The surface our binder covers is a mostly helical patch on a DUF982 domain-containing protein from the Rhizobium/Agrobacterium group. It offers methionine, valine, isoleucine and tyrosine side chains, along with an aspartate and a lysine, and a neighbouring loop adds another aspartate.

Here is the target: MQTVGIVDWHRSEDFVPVVLVVSGDEEHRLVRSLSDVADALMVAWPTDDGEEYIAAVKACVDAIQGNIPAKVARAAFIRAAEEAGIPVIEVVH

And here is our starting binder, a nanobody of 123 residues: ELQLVESGGGLVQAGGSLTVSCAASGFTSDILIMGWSRQAPGKERELVAAINILGYTQYADTVKGRFTISRDNAKNTLYLQMNSLKPEDTAMYYCAASLTFRPHPGLEDFDYWGQGTQVTVSG

The predicted pose of the binder on its target:
Amino acid sequence: MQTVGIVDWHRSEDFVPVVLVVSGDEEHRLVRSLSDVADALMVAWPTDDGEEYIAAVKACVDAIQGNIPAKVARAAFIRAAEEAGIPVIEVVH
Amino acid sequence: ELQLVESGGGLVQAGGSLTVSCAASGFTSDILIMGWSRQAPGKERELVAAINILGYTQYADTVKGRFTISRDNAKNTLYLQMNSLKPEDTAMYYCAASLTFRPHPGLEDFDYWGQGTQVTVSG
Repeated sequence: MQTVGIVDWHRSEDFVPVVLVVSGDEEHRLVRSLSDVADALMVAWPTDDGEEYIAAVKACVDAIQGNIPAKVARAAFIRAAEEAGIPVIEVVH
Repeated sequence: ELQLVESGGGLVQAGGSLTVSCAASGFTSDILIMGWSRQAPGKERELVAAINILGYTQYADTVKGRFTISRDNAKNTLYLQMNSLKPEDTAMYYCAASLTFRPHPGLEDFDYWGQGTQVTVSG
């Protein structure tokens, strides 16, 4: 007997993790959620005046509010990291 | 044009509590940071508290633990709950807003200000 409703792949948005390389390659920061994105943008971000940085802040808020998919905020976050010169390693499954 | 209107000021006894509010209207872009500043007679304006659209807060050392800033994004209303009030808190309180973002804002980062609401702490 199959229980289809319990294993439902229409679940809430998943966030494919992103790894930031910080502190001159000596540290890695794992970003696994919109909450992690918000923390990264607020804590020790190297710049605070970039166009992509501000776009990532807005996208993060919009995604948290359910107005856009989390993957869109993730893409904006990656662009902000690239703008700031932070190396990004995408974790692929 | 963005307009900020404060309300809720008044006279209160030392040790008392008061909530001031700020209604934002006339904006076409997201308000990314809101804050409260205050100015007592003969003193320079100081940033008391700020809150950003991500919900992160910042407080002046002189008010930490006594004041709480909060924001209702749906109503675009800013609040400052002030507890354990002291005569030194007597000042004109100004609502401030920014359409740009700084994670640790100072007074210079706010582009819009209200007319202020007076808070007077007696005793």

Every effect I describe rests on a computer model's assessment of the interface, so structures and outcomes alike are predicted rather than measured. Numbering runs sequentially along each chain, with no antibody scheme. Each trial mutates the best design so far, which I call the parent.

Trial 1 makes L54→W in the binder's CDR2 and R102→N in its CDR3. The leucine lies against target M42, V57, C60 and V61, and the arginine hydrogen-bonds to the backbone of target D48. Carrying these mutations, the binder is predicted to bind far worse than the parent. No reliable pose emerges, so we can only infer why: tryptophan may be too bulky for that spot, or asparagine too short to reach the loop.

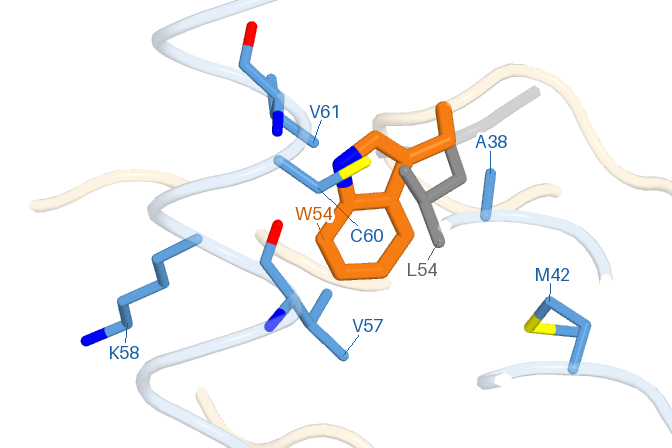
L54→W, laid onto the parent's pose near target M42, V57, C60 and V61, with the old side chain gray, the new one orange and target residues blue. Throughout, dashed lines are the polar contacts of just the one model drawn; some don't hold up in repeat predictions, and the text doesn't count them.

Trial 2 pairs L32→F in CDR1 with Y56→F in CDR2. The leucine touches target K58, while the tyrosine rests on target M42 and hydrogen-bonds to D39. What the pair produces is tighter predicted binding, and this becomes the parent. Binder F32 now spreads across target I54, V57 and K58. Binder F56 gives up the hydrogen bond but stays on the methionine, and binder D30 gains a salt bridge to target K58. Wider nonpolar coverage plausibly helps, though neither mutation can claim the gain alone.

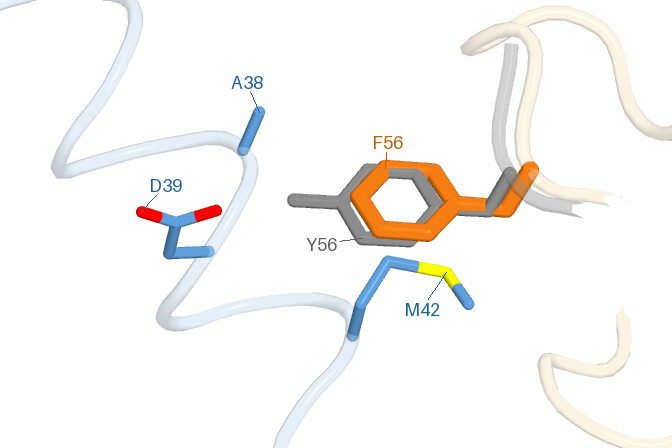
Y56→F beside target A38, D39 and M42.

In trial 3 we have F56→A and R102→Y. The phenylalanine sits on target M42, and in this parent the arginine forms a salt bridge with target D48. The variant's computed affinity comes out far behind the parent's, and its placement is uncertain. Alanine removes the ring and tyrosine removes the charge, so either could be responsible.

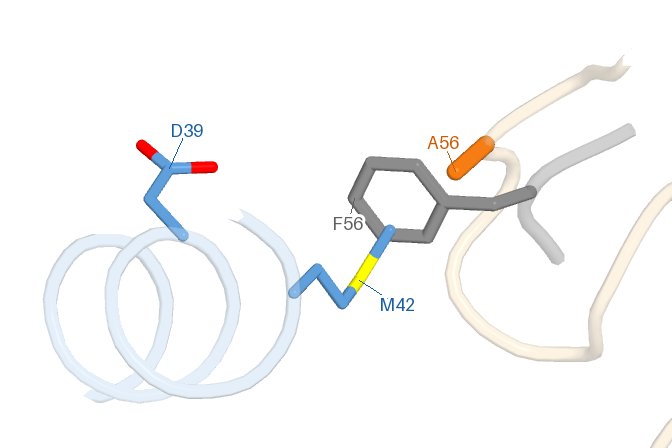
F56→A beside target D39 and M42.

Trial 4 makes I33→L in CDR1 and L99→T in CDR3, where neither original residue keeps a steady contact with the target. With these changes, the binder is expected to bind about as well as the parent, which we keep. The replacements make no lasting contact either, which probably explains why they matter so little.

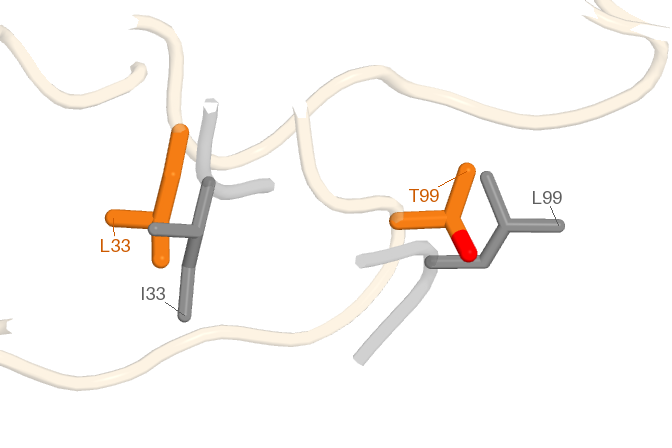
I33→L and L99→T, with no target residue near enough to draw.

Trial 5 brings D30→L and L54→I. The aspartate pairs with target K58, and the leucine nestles among target M42, V57, C60 and V61. The result is much weaker predicted binding, with no trustworthy pose. Leucine cannot form the salt bridge. Isoleucine, although the same size as leucine, branches closer to the backbone and may fit the helical surface poorly.

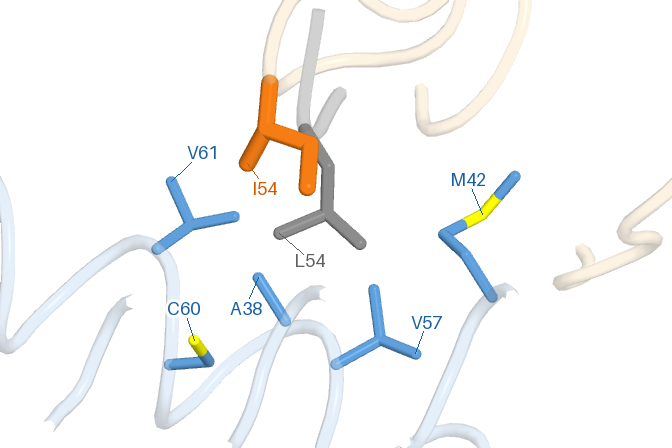
L54→I, laid onto the parent's pose near target M42, V57, C60 and V61.

Trial 6 combines I53→K, T100→L and P103→V. On the binder, I53 touches target V61, T100 grazes target I54, and P103 leans on target M42 and D48. The modelled affinity falls far behind the parent's, and no convincing arrangement appears. A charged lysine facing a valine is a reasonable suspect, but replacing the proline could also reshape CDR3.

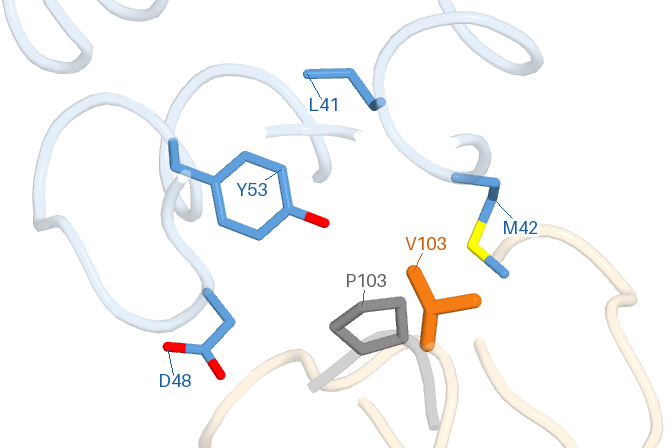
P103→V, laid onto the parent's pose near target L41, M42, D48 and Y53.

Trial 7 combines D30→G, P103→K and E108→D. The aspartate holds the salt bridge to target K58, the proline meets target M42 and D48, and the glutamate has no steady partner on the target. Carrying all three, the binder is predicted to bind better, and it becomes the parent.

Binder G30 loses the salt bridge, and D108 makes no steady contact. Binder K103 keeps the proline's partners, hydrogen-bonds to the backbone of target W45, and uses its own backbone to bond with target D48. Lysine has both a long arm and a backbone NH, which proline lacks, so it may suit this loop well, although the trial doesn't isolate it. Nearby, binder I53 picks up target V57, binder F101 picks up target I54, and binder L54 lets go of target V61.

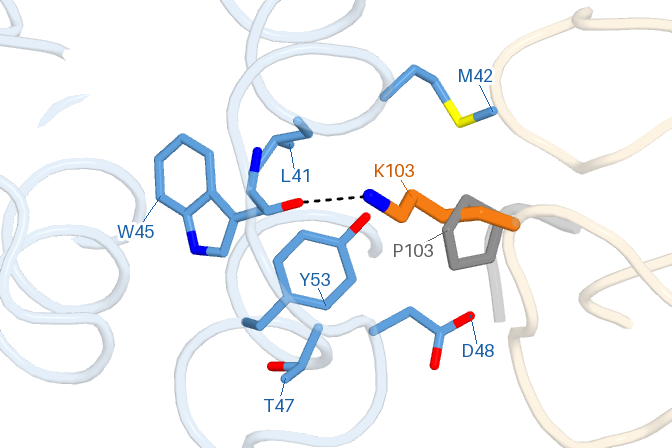
P103→K among target M42, W45, T47 and D48.

Trial 8 makes R102→Q and K103→P. The arginine pairs with target D48, and the lysine engages target M42, W45 and D48. What these mutations produce is far weaker computed binding, without a dependable pose. Both positive charges facing the loop are gone. Earlier parents accommodate proline here, which casts suspicion on the glutamine, but those parents also have binder D30.

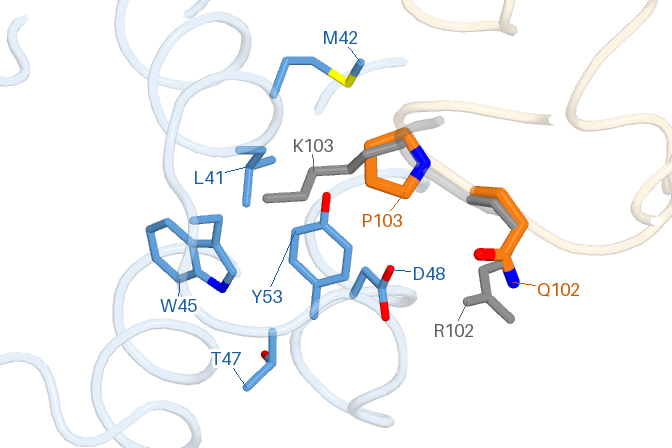
K103→P and R102→Q near target M42, W45, D48 and Y53.

In trial 9 we have S29→D and F101→Y. The serine only brushes target K58, whereas the phenylalanine lies against target M42, Y53, I54 and V57. Set against the parent, the predicted affinity comes out far behind, and the binding geometry is unresolved. My inference is that a hydroxyl is costly to bury among those side chains, though the new aspartate may contribute.

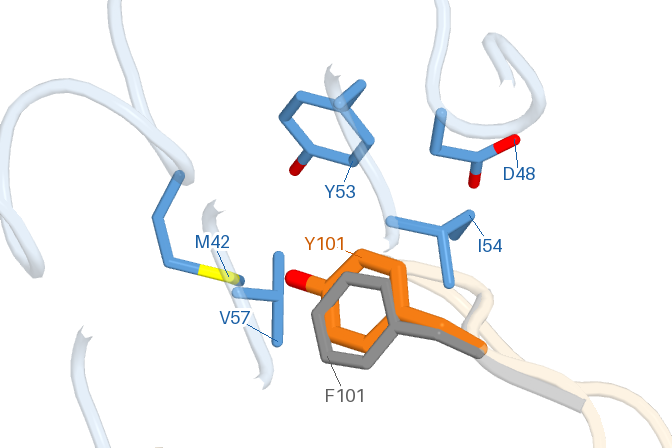
F101→Y, laid onto the parent's pose near target M42, Y53, I54 and V57.

Trial 10 makes F101→L and R102→L, replacing the ring on that same nonpolar cluster and the arginine paired with target D48. With both leucines, the binder is expected to bind far worse than the parent, and it finds no clear pose. Leucine is still nonpolar, but it may fill the ring's space poorly, and it cannot stand in for a positive charge.

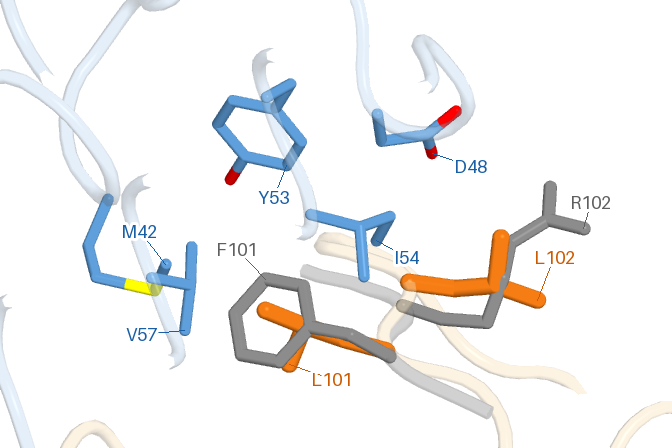
F101→L and R102→L near target M42, D48, Y53, I54 and V57.

Trial 11 brings N52→V and K103→Q. The asparagine, in CDR2, skims target M42, and the lysine bonds to target W45 and D48. The outcome is much weaker predicted binding, with no reliable structure to inspect. Glutamine can hydrogen-bond, but it is shorter than lysine and neutral, which may suit the loop less well. The valine might separately disturb CDR2.

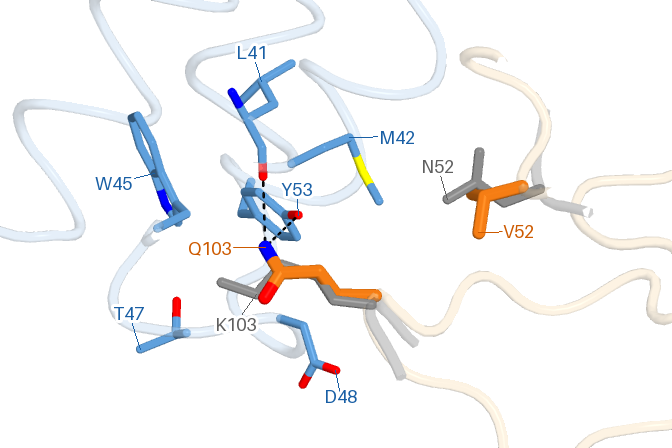
K103→Q and N52→V near target M42, W45, T47 and D48.

Trial 12 combines F32→V, F56→Y and K103→R. Binder F32 covers target I54 and V57, binder F56 covers target A38, D39 and M42, and the lysine holds the target loop. This variant's computed affinity trails the parent's by a wide margin.

Yet the arginine keeps the lysine's contacts and adds hydrogen bonds to target Y53 and the backbone of T47, while binder L54 regains target V61. On the other hand, the valine merely grazes target K58, the tyrosine retains only target M42, and binder F101 loses target I54. The lost packing apparently outweighs the added bonds.

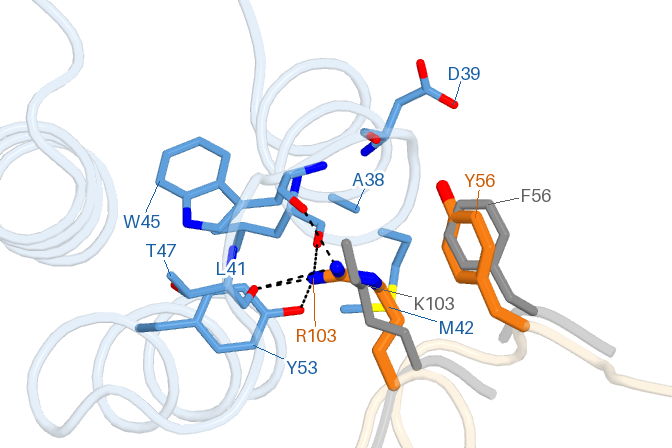
K103→R and F56→Y near target D39, M42, W45, T47 and Y53.

Trial 13 makes F32→R and F56→Y, changing the ring on target I54 and V57 and the ring on target A38, D39 and M42. Carrying these, the binder is predicted to bind far worse than the parent. The arginine hardly reaches target K58, a like charge, while the tyrosine touches target D39 and M42 and hydrogen-bonds to the aspartate. Losing nonpolar contact at binder position 32 seems the likelier cost.

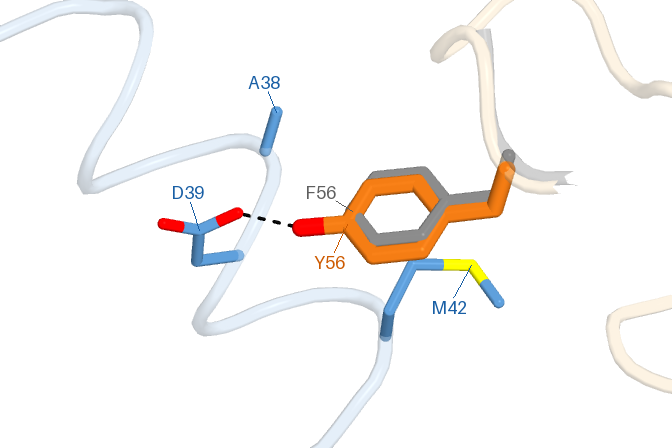
F56→Y beside target A38, D39 and M42.

Trial 14 pairs F56→Y with H104→R. The phenylalanine again starts on target A38, D39 and M42, and the histidine just brushes target D48. What this produces is weaker predicted binding, though the drop is smaller than in the previous two trials, which also replace binder F32. The tyrosine bonds to target D39 but packs only against M42. The new arginine scarcely touches target D48, and binder R102 loses its salt bridge there. Either the reduced packing or that loss could explain the result.

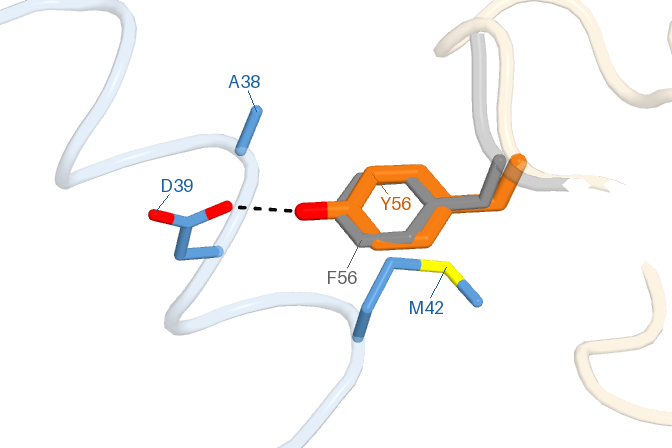
F56→Y with target A38, D39 and M42.

Trial 15 combines F56→D, F101→R and K103→Y. All three original residues touch target M42, with binder F101 also on target Y53, I54 and V57, and the lysine on the loop. The modelled affinity comes out far behind the parent's, with no credible pose. Charges replace two nonpolar rings, one of them an acid beside target D39, so several penalties probably add up.

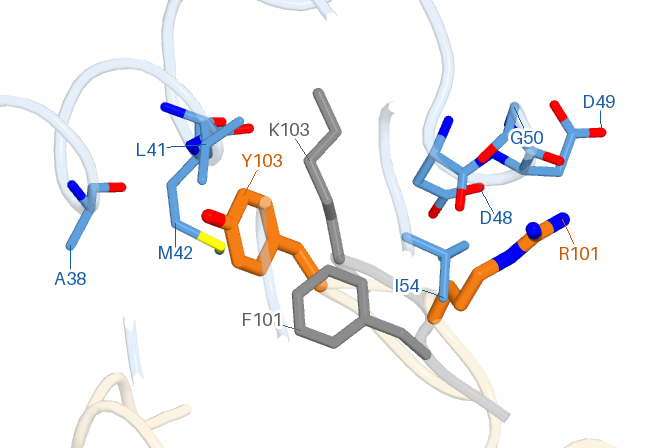
F101→R and K103→Y, laid onto the parent's pose near target L41, M42, D48 and I54.

In trial 16 we have S29→G and R102→W. The serine lightly touches target K58, and the arginine pairs with target D48. With these mutations, the binder is expected to bind far worse than the parent, and its position is uncertain. Tryptophan offers bulk but cannot replace a salt bridge, and glycine may loosen CDR1.

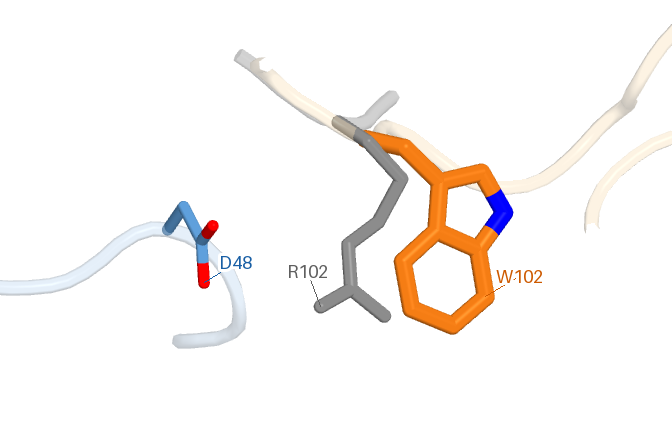
R102→W beside target D48.

Trial 17 makes F56→K and K103→N. The phenylalanine rests on target A38, D39 and M42, and the lysine bonds to target W45 and D48. What they produce is far weaker predicted binding, with no dependable pose. Any attraction between the new lysine and target D39 seems insufficient to offset losing the ring and shortening the side chain that reaches the loop.

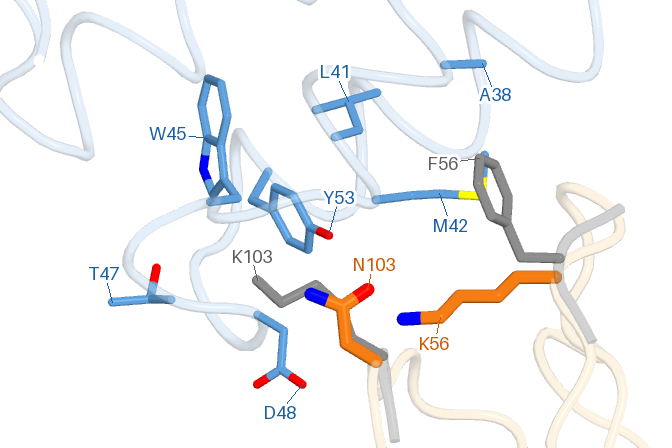
K103→N and F56→K near target A38, M42, W45 and D48.

So the best design overall comes from trial 7, carrying D30→G, L32→F, Y56→F, P103→K and E108→D. It is predicted to bind far better than the starting nanobody, with moderate confidence in its modelled interface.

Here is its sequence: ELQLVESGGGLVQAGGSLTVSCAASGFTSGIFIMGWSRQAPGKERELVAAINILGFTQYADTVKGRFTISRDNAKNTLYLQMNSLKPEDTAMYYCAASLTFRKHPGLDDFDYWGQGTQVTVSG

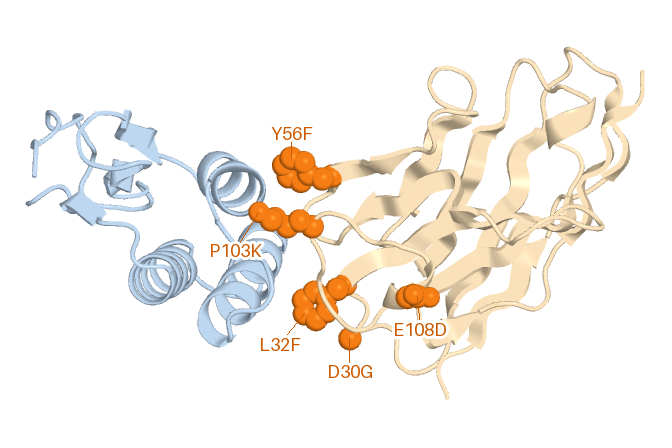
The whole final complex, with the target pale blue, the binder pale orange and side chains that differ from the start as orange spheres.

What does this target want from a binder? Remember that the mutations always come in groups, so each preference is an inference. Across the target's helices, the predictions favor closely fitted nonpolar side chains: phenylalanines at binder positions 32, 56 and 101, with isoleucine at 53 and leucine at 54, together covering target M42, I54, V57 and their neighbours. At the loop, they favor long, positive side chains, with binder R102 pairing with target D48 and binder K103 reaching the backbone of target W45. The salt bridge to target K58 appears dispensable.

The predictions argue against shrinking those rings or giving them hydroxyls or charges, against reshaping binder L54, and against neutral residues at binder positions 102 and 103. They also disfavor trading nonpolar packing for extra hydrogen bonds.